# Fitting an antibody to a charged patch on an HMA domain protein

Lysine is an awkward thing to grip. Its charged tip is comfortable in water, while its flexible hydrocarbon stem suits nonpolar company. This site, on an HMA domain-containing protein from Bacteroidota, puts three lysines on a short helix, beside strands and loops that mix acidic, basic and greasy side chains.

The target sequence: MCSNSINKSLKSIDFVDNVKPNIKTSTFEITFKPSAKVDFDQLKKKVEDAGFTVANFVAAINFNNIQAKTSQPVKVGDKTFYILNARDQNLNGNTEVRIVNKGFVSGKESKKITLATTSPARGVYNVTI

The starting antibody variable domains: VH: QVQLQESGAEVMKPGASVKISCKATGYTFTDYIIEWMKQRPGGGLEYIGEIDPEDGDIYYNEKFKGKATFTADTSSNTAYMQLSSLTSEDSAVYYCARSQGGLNYWGQGTTLTVSS VL: DIELTQSPATLSVTPGDSVSLSCRASQSVSYSFHWYQQKSHEPPRLLIKYIRGLASGIPSRFSGSGSGTDFTLSINSVETEDFGMYFCGQLHGSLWTFGGGTKLEIK

Computed backbone of the complex, before any changes:
């Protein structure tokens, strides 16, 4: 019911290949078309369009031997990430990151997080590892 | 600079009530949640609860329901915690802290002594 | 509620030693796990935020690690100002819980 509405909304996006709902956990696993330019904000918007809010948004990002520092920008493709809990470290391979921008977490959680950038541009994300 | 200034030490008798204040300066008071903690001598920290000054939303740790009451005054940028029906178990240092980035700003602490 | 158990309760060391402090959670903890230092008659001071992020003004000899239920604070080459109490803390929903603390004292 709620799962079906969200599923349809997400599947309407042109870069989305498949949506696998998990009713037990109230989560959706999304796979993308090959070589697609993925837009996380559009995914969030489609959940909102279905009448729901995002509380937990996790993305698998493939880092290619990138030196990271706490709250410094890291560019991967068309996206920039500010990793709030990284100290000086090398990132290589698939790493799951949780997006904590406003609208990607609950309103109360959002007030408890120190962001590296406030009101970030599209494609710029504050994340935790 | 961000500061949380708590009210001074209190000596109280069992059965009384006390009101501890936490005045915020250096930031927009309604933008952040205020957390309250208790620490007994030589002991660890216990979480009492929180208040969001923007909308007055409150969460109490179950252990402190009926003991603690939170208010916030946005005209004075001050959060308050009232402790009721005091016993010797309430003797502790009480902290307010701003709920941001893992509790990055703390008041100096208010020592409460409850003795007959 | 997520319970945090710190060990050891007391750690006696000589300045220059490197040490590790343990914090174990009763269930899996998310990113909101932090370490604090507290000296006598002072409020706690944030050391490590978000498991491994060094807080502002904290020396690089401090580091945090772990995931799930097992977390470690490491101090490389302890200095005399490092003696005091250390607490882990975590936020789950609206509920903060803290460990009982580890006292770091001079041998």
């Amino acid at each position: 019911m709620c799962s079906n509405s969200i599923n349809k909304s997400l599947k309407s996006i042109d870069f989305v290949d498949n949506v696998k709902p998990n009713i037990k956990t109230s989560t959706f696993e999304i796979t993308f078309k090959p070589s697609a330019k993925v837009d996380f904000d559009q995914l969030k918007k489609k959940v909102e369009d279905a009448g729901f809010t995002v509380a937990n948004f996790v993305a698998a990002i493939n880092f290619n031997n990138i030196q990271a520092k706490t709250s410094q920008p890291v560019k991967v493709g068309d996206k920039t990430f500010y990793i709030l809990n990284a100290r000086d470290q090398n990132l290589n391979g698939n790493t799951e990151v949780r997006i904590v921008n406003k609208g990607f977490v609950s309103g109360k959680e959002s007030k408890k997080i120190t962001l590296a950038t406030t009101s970030p541009a599209r494609g710029v994300y504050n994340v935790t590892i | 600079q961000v500061q949380l200034q708590e009210s001074g030490a209190e000596v109280m008798k069992p059965g009384a009530s006390v009101k501890i204040s936490c005045k915020a300066t250096g930031y927009t008071f309604t933008d952040y949640i205020i957390e309250w903690m208790k620490q007994r001598p030589g002991g660890g920290l216990e979480y009492i609860g929180e208040i969001d000054p923007e909308d007055g939303d409150i969460y109490y740790n179950e252990k402190f329901k009926g003991k603690a009451t939170f208010t916030a005054d946005t005209s004075s940028n001050t959060a308050y915690m009232q402790l009721s029906s005091l016993t010797s178990e309430d003797s502790a240092v009480y902290y307010c802290a701003r709920s941001q980035g893992g509790l990055n700003y703390w008041g100096q602490g208010t020592t409460l002594t409850v003795s007959s | 509620d997520i319970e945090l158990t710190q060990s050891p309760a007391t750690l006696s060391v000589t300045p220059g030693d490197s040490v590790s402090l343990s914090c174990r959670a009763s269930q899996s903890v998310s990113y909101s796990f932090h370490w604090y230092q507290q000296k006598s008659h002072e409020p706690p001071r944030l050391l490590i935020k978000y498991i491994r992020g060094l807080a502002s003004g904290i020396p690089s000899r401090f580091s945090g690690s772990g995931s799930g239920t097992d977390f470690t604070l490491s101090i490389n080459s302890v200095e005399t100002e490092d003696f005091g109490m250390y607490f882990c803390g975590q936020l789950h929903g609206s509920l903060w819980t803290f460990g009982g603390g580890t006292k770091l004292e001079i041998k």

All structures and outcomes here are computed, with each effect coming from a comparison of predicted interfaces. Numbering runs sequentially along each chain. Antibody residues are marked heavy or light, and the rest belong to the target.

## Round 1: light G53->L

Light G53, in CDR-L2, only grazes N85. Does a leucine here make a better or a worse binder?

A worse one, by prediction, so the starting design stays. The variant has no reliable pose, leaving no contacts to explain the result.

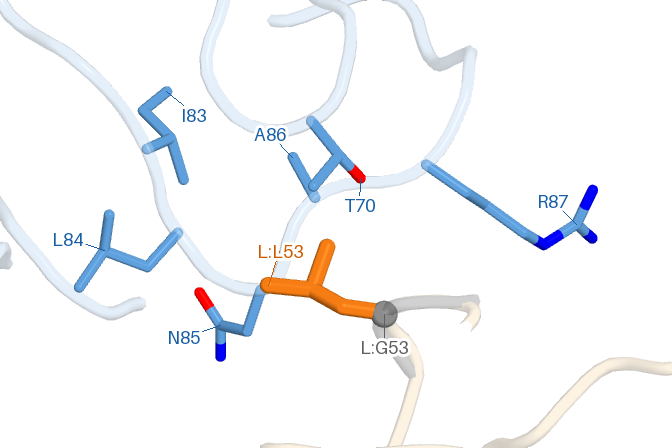
Light G53->L laid onto the earlier pose near N85 and R87, with the old side chain gray, the new one orange and target residues blue. Each close-up shows one of several predicted models, with close polar atoms joined by dashes; a bond that most other predictions lack is treated as absent in the text.

## Round 2: heavy I33->F + heavy G101->Y + light R52->E

Heavy I33 rests against K111 and K112, and heavy G101 shares a backbone hydrogen bond with K112. Light R52 touches N85 and hydrogen-bonds to the I129 backbone. Do these changes leave binding better or worse?

Predicted binding is worse, again without a dependable pose. Two new rings may crowd the helix, but their effect cannot be separated from the charge reversal.

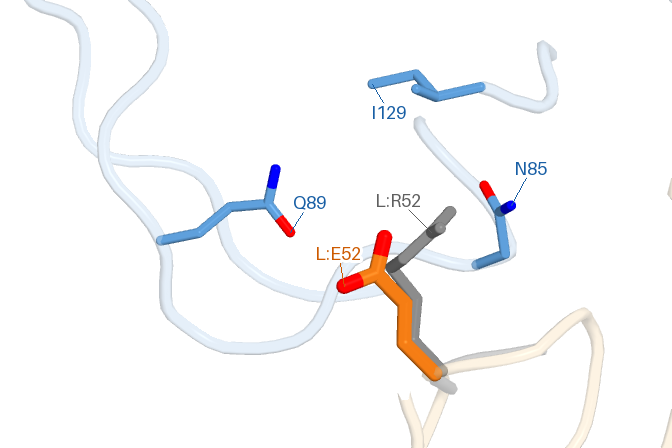
Light R52->E laid onto the earlier pose, with N85, Q89 and I129.

## Round 3: heavy D55->M

Heavy D55, in CDR-H2, forms a salt bridge with K108. Is methionine expected to increase affinity?

No, a large decrease is expected, and the pose is uncertain. Methionine cannot pair with a charge, so the starting design probably depends on this bridge.

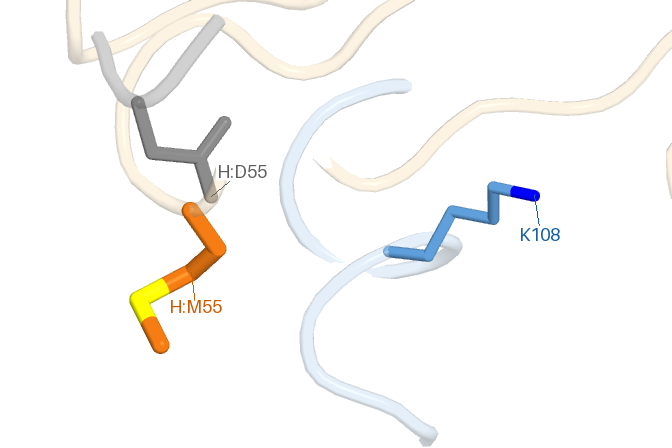
Heavy D55->M beside K108.

## Round 4: heavy Q100->Y + light Y31->R + light S94->D

Heavy Q100 lies against T114. Light Y31 hydrogen-bonds to E109 and touches I113 and T128, while light S94 brushes K112. Is this trio harmful or helpful to the complex?

Helpful, in the model, and all three carry forward. Heavy Y100 still meets T114. Light R31 hydrogen-bonds to the E96 backbone and lies along R98, T128 and I129. K108 switches partners, forming salt bridges with light D94 and heavy E50 in place of heavy D52 and D55. Better charge pairing may contribute, though no single change can claim the gain.

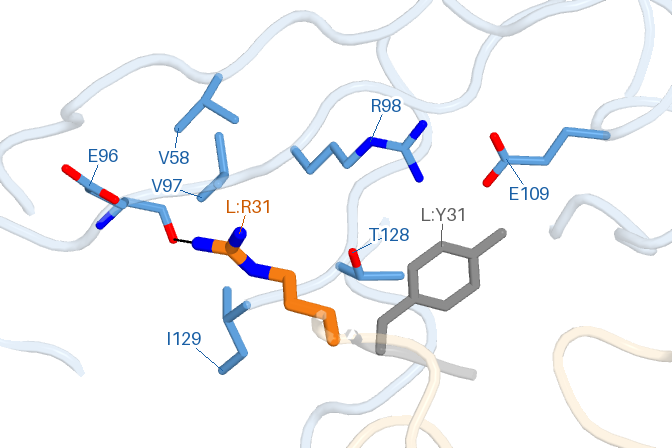
Light Y31->R among E96, R98, E109, T128 and I129.

## Round 5: heavy G101->D

Heavy G101, in CDR-H3, holds K112 through backbone alone. Does giving it an aspartate side chain impair binding?

No, it improves predicted binding and is kept. The backbone bond survives, and heavy D101 adds hydrogen bonds to both the side chain and backbone of T114. Neighboring heavy Y100 gains contacts with K112, I113 and T114. A short hydrogen-bond acceptor seems well suited to this loop.

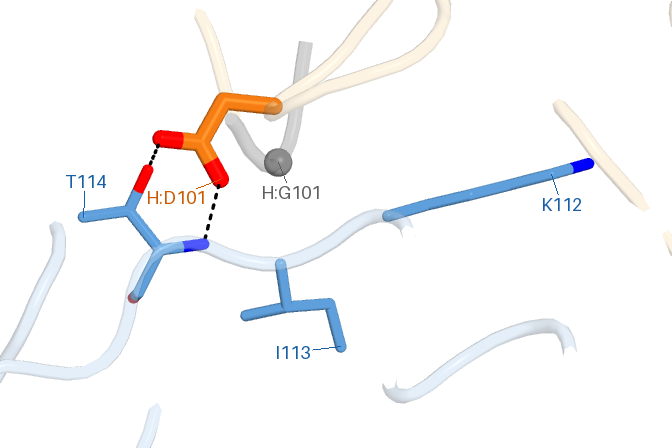
Heavy G101->D beside K112, I113 and T114.

## Round 6: heavy Y59->D + light R52->L + light G53->L

Heavy Y59 skims K108. Light R52 touches N85 and I129, bonding to the latter's backbone, and light G53 hardly reaches N85 and R87. Is the resulting binder better or worse?

Better, the model says, and this becomes the best design so far. Heavy D59 pairs with K108, light L52 leans on I129, and light L53 covers T70 and N85. Light S30 also gains a hydrogen bond with R98, and light D94 one with S106. Light G53->L hurt on its own in round 1, so its effect apparently depends on its surroundings.

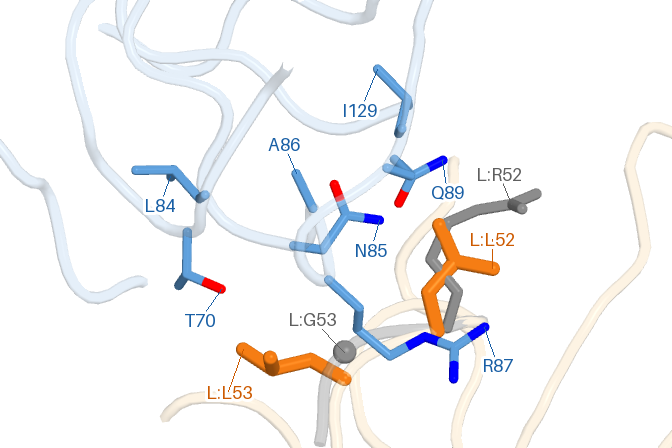
Light R52->L + light G53->L near T70, N85 and I129.

## Round 7: heavy D57->W + heavy Y100->Q + light R31->Y

Heavy D57 pairs with K108, heavy Y100 spans K111 through T114, and light R31 holds E96 by a salt bridge and a backbone bond. Where do these changes leave binding relative to the best design so far?

Far worse, as computed. Heavy W57 merely rests on K108, which also loses heavy E50 and D59 as charge partners while regaining heavy D52. Heavy Q100 keeps only a hydrogen bond to T114, and light Y31 touches R98 and T128 but misses E96. The lost charge pairs are plausible culprits.

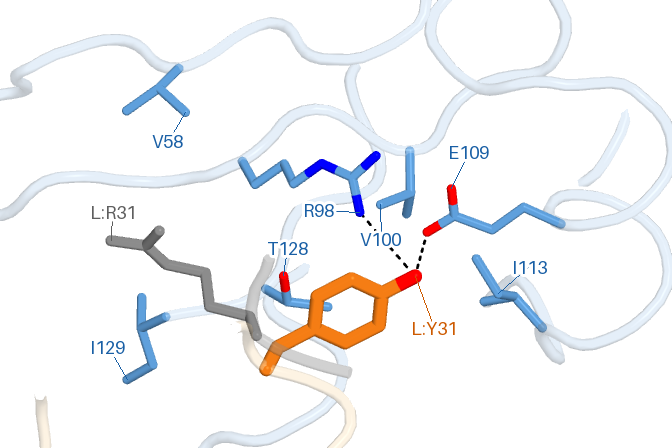
Light R31->Y with R98, E109, I113 and T128.

## Round 8: heavy Y100->Q + heavy D101->L + light L52->R

Heavy Y100 and D101 both hydrogen-bond to T114, and light L52 sits against I129. Should replacing all three raise affinity?

No, a steep drop is expected. Heavy Q100 still bonds to T114, but heavy L101 touches only L84, and light R52 shifts to R87. Given round 5, losing the aspartate's hydrogen bonds is a likely cause, though it is not tested separately here.

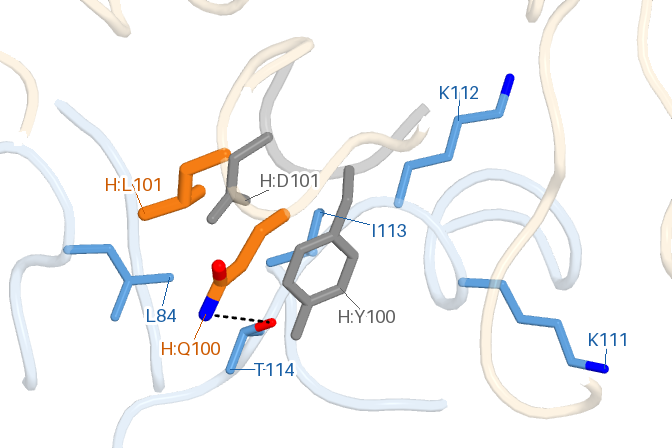
Heavy Y100->Q + heavy D101->L near L84, K112 and T114.

## Round 9: heavy D57->V + light L52->V + light L53->I

Heavy D57 bridges to K108, while the two light-chain leucines cover I129, T70 and N85. Do beta-branched replacements harm or help?

They do considerable predicted harm. Heavy V57 scarcely reaches K108, light V52 trades I129 for N85 and R87, and light I53 retains only N85. Light R31 also lets go of E96. Lost charge and altered packing could both be responsible.

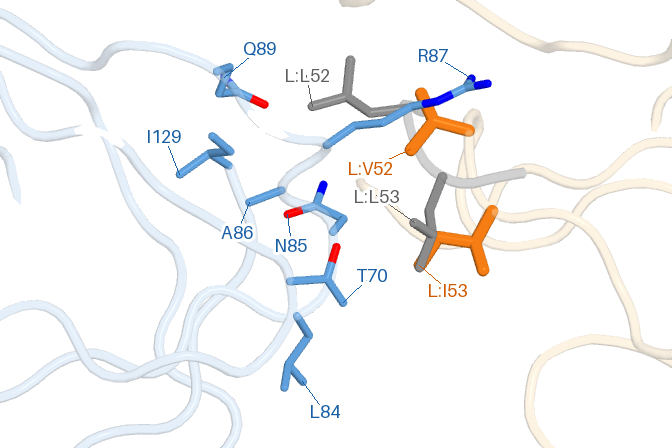
Light L52->V + light L53->I near T70, N85, R87 and I129.

## Round 10: heavy D59->M

Heavy D59 is one of the acids paired with K108. Does methionine in its place weaken binding?

No, modelled binding stays about the same, and the aspartate remains. Heavy M59 makes only glancing contact with K108. That lysine still has heavy E50 and D57, which probably makes this bridge dispensable.

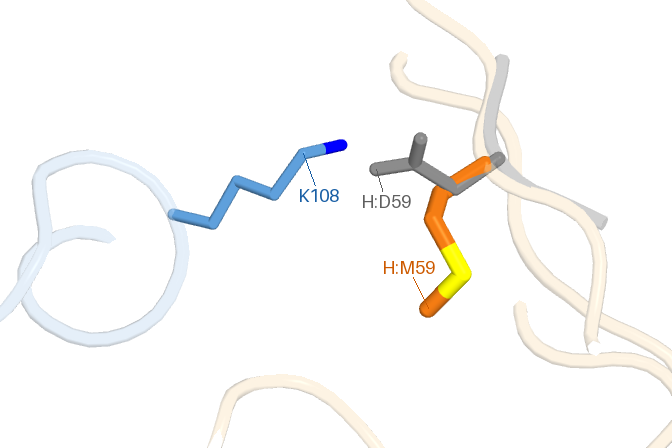
Heavy D59->M beside K108.

## Round 11: light R31->E

Light R31, in CDR-L1, pairs with E96 and lies against T128 and I129. Does reversing its charge give a better or a worse binder?

A much worse one, by prediction. Light E31 finds a salt bridge with R98 and a hydrogen bond to T128, but sits close to the like-charged E109. Light S30 loses R98, and light Y50 loses its hydrogen bond with N85. Repulsion and disturbed neighbors seem to outweigh the new pair.

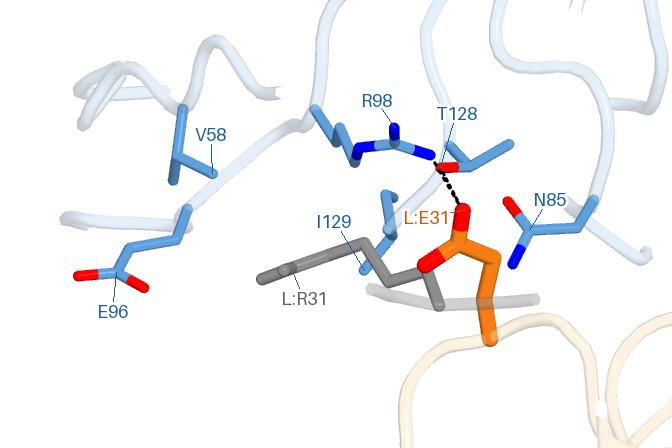
Light R31->E among E96, R98, T128 and I129.

## Round 12: heavy Y100->Q

Heavy Y100 stretches across K111 to T114 and hydrogen-bonds to T114. Is binding better or worse with glutamine as the only change?

Predicted binding is better, and the change is kept. Heavy Q100 preserves the T114 bond and touches K112. It covers less of the target, so contacts do not explain the gain. The result suggests that the other changes caused the losses in rounds 7 and 8.

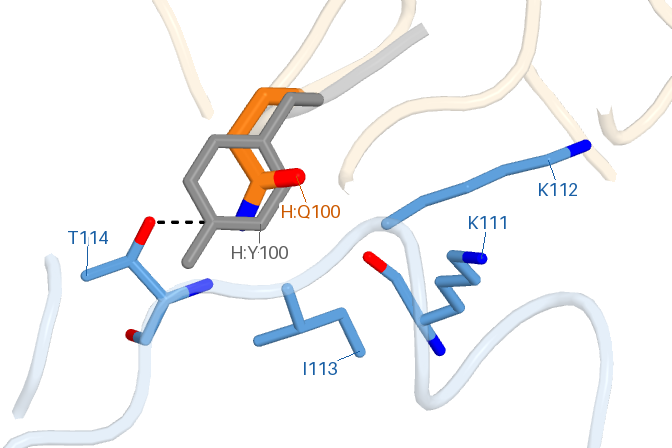
Heavy Y100->Q alongside K111, K112, I113 and T114.

## Round 13: heavy D52->P

Heavy D52 lies against K111 and forms a salt bridge with it. Is proline expected to increase affinity?

No, little change is expected, and the aspartate stays. Heavy P52 just brushes K108, and heavy T30 and E54 lose their bonds to K111. Heavy D57 swaps its K108 salt bridge for a hydrogen bond, while heavy E50 gains packing there. Perhaps K111 is a secondary anchor.

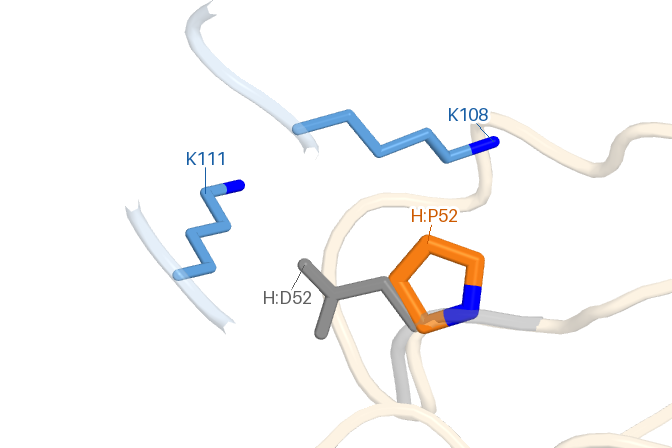
Heavy D52->P near K108 and K111.

## Round 14: heavy D52->Q + heavy D57->Q + light R31->Y

These three residues form salt bridges with K111, K108 and E96, respectively. Is making them all neutral harmful or helpful?

Very harmful, in the model. Heavy Q52 hardly meets the lysines, and heavy Q57 has no lasting contact. Light Y31 turns to E109, I113 and T128, while light S30 and Y50 lose hydrogen bonds, as in round 11. Since heavy D52 proved replaceable, suspicion falls mainly on the other two changes.

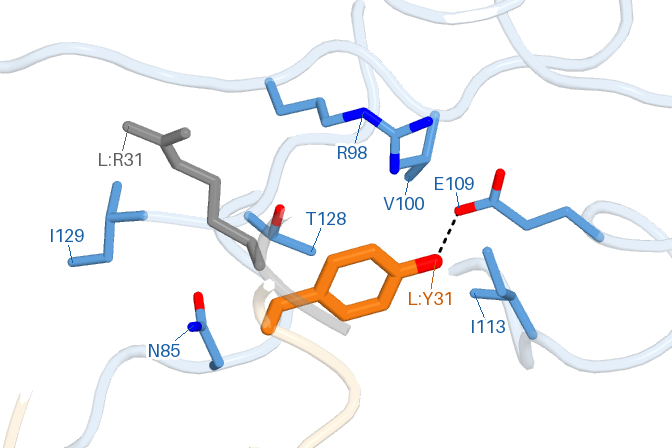
Light R31->Y with R98, E109, I113 and T128.

## The resulting design

The overall best comes from round 12, with a confidently modelled interface and far better predicted binding than the start. It carries heavy Y59->D + heavy G101->D + light Y31->R + light R52->L + light G53->L + light S94->D.

Its sequence: VH: QVQLQESGAEVMKPGASVKISCKATGYTFTDYIIEWMKQRPGGGLEYIGEIDPEDGDIDYNEKFKGKATFTADTSSNTAYMQLSSLTSEDSAVYYCARSQDGLNYWGQGTTLTVSS VL: DIELTQSPATLSVTPGDSVSLSCRASQSVSRSFHWYQQKSHEPPRLLIKYILLLASGIPSRFSGSGSGTDFTLSINSVETEDFGMYFCGQLHGDLWTFGGGTKLEIK

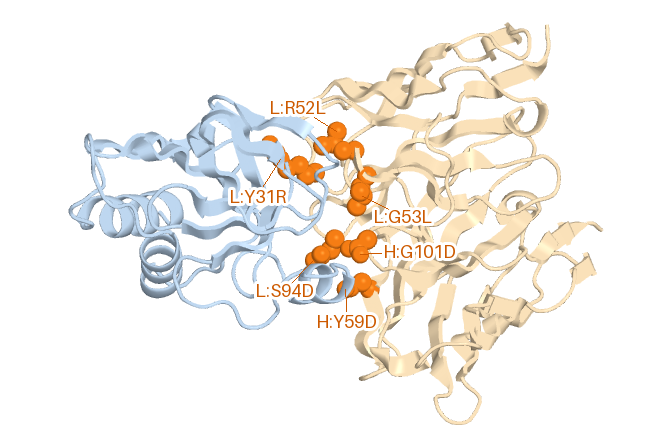
The final complex, with the target pale blue, the binder pale orange and side chains that differ from the start as orange spheres.

## What this target wants

The predictions favor acids around the lysine helix: heavy E35 and E50 for K112, and heavy E50 and D57 for K108, with heavy I33 against K111 and K112. Heavy D52 and D59 can each be replaced at little cost. Every variant replacing heavy D57 fares far worse, although that change is never tested alone.

At T114, they favor modest polar side chains, with aspartate at heavy 101 and glutamine over tyrosine at heavy 100. On the light chain, they favor arginine at 31, reaching E96. Leucines at light 52 and 53 and aspartate at light 94 fit too, though their support comes from combined changes.

The predictions argue against an acid at light 31, against stripping several charge pairs at once and, less firmly, against bulky or greasy residues at heavy 101.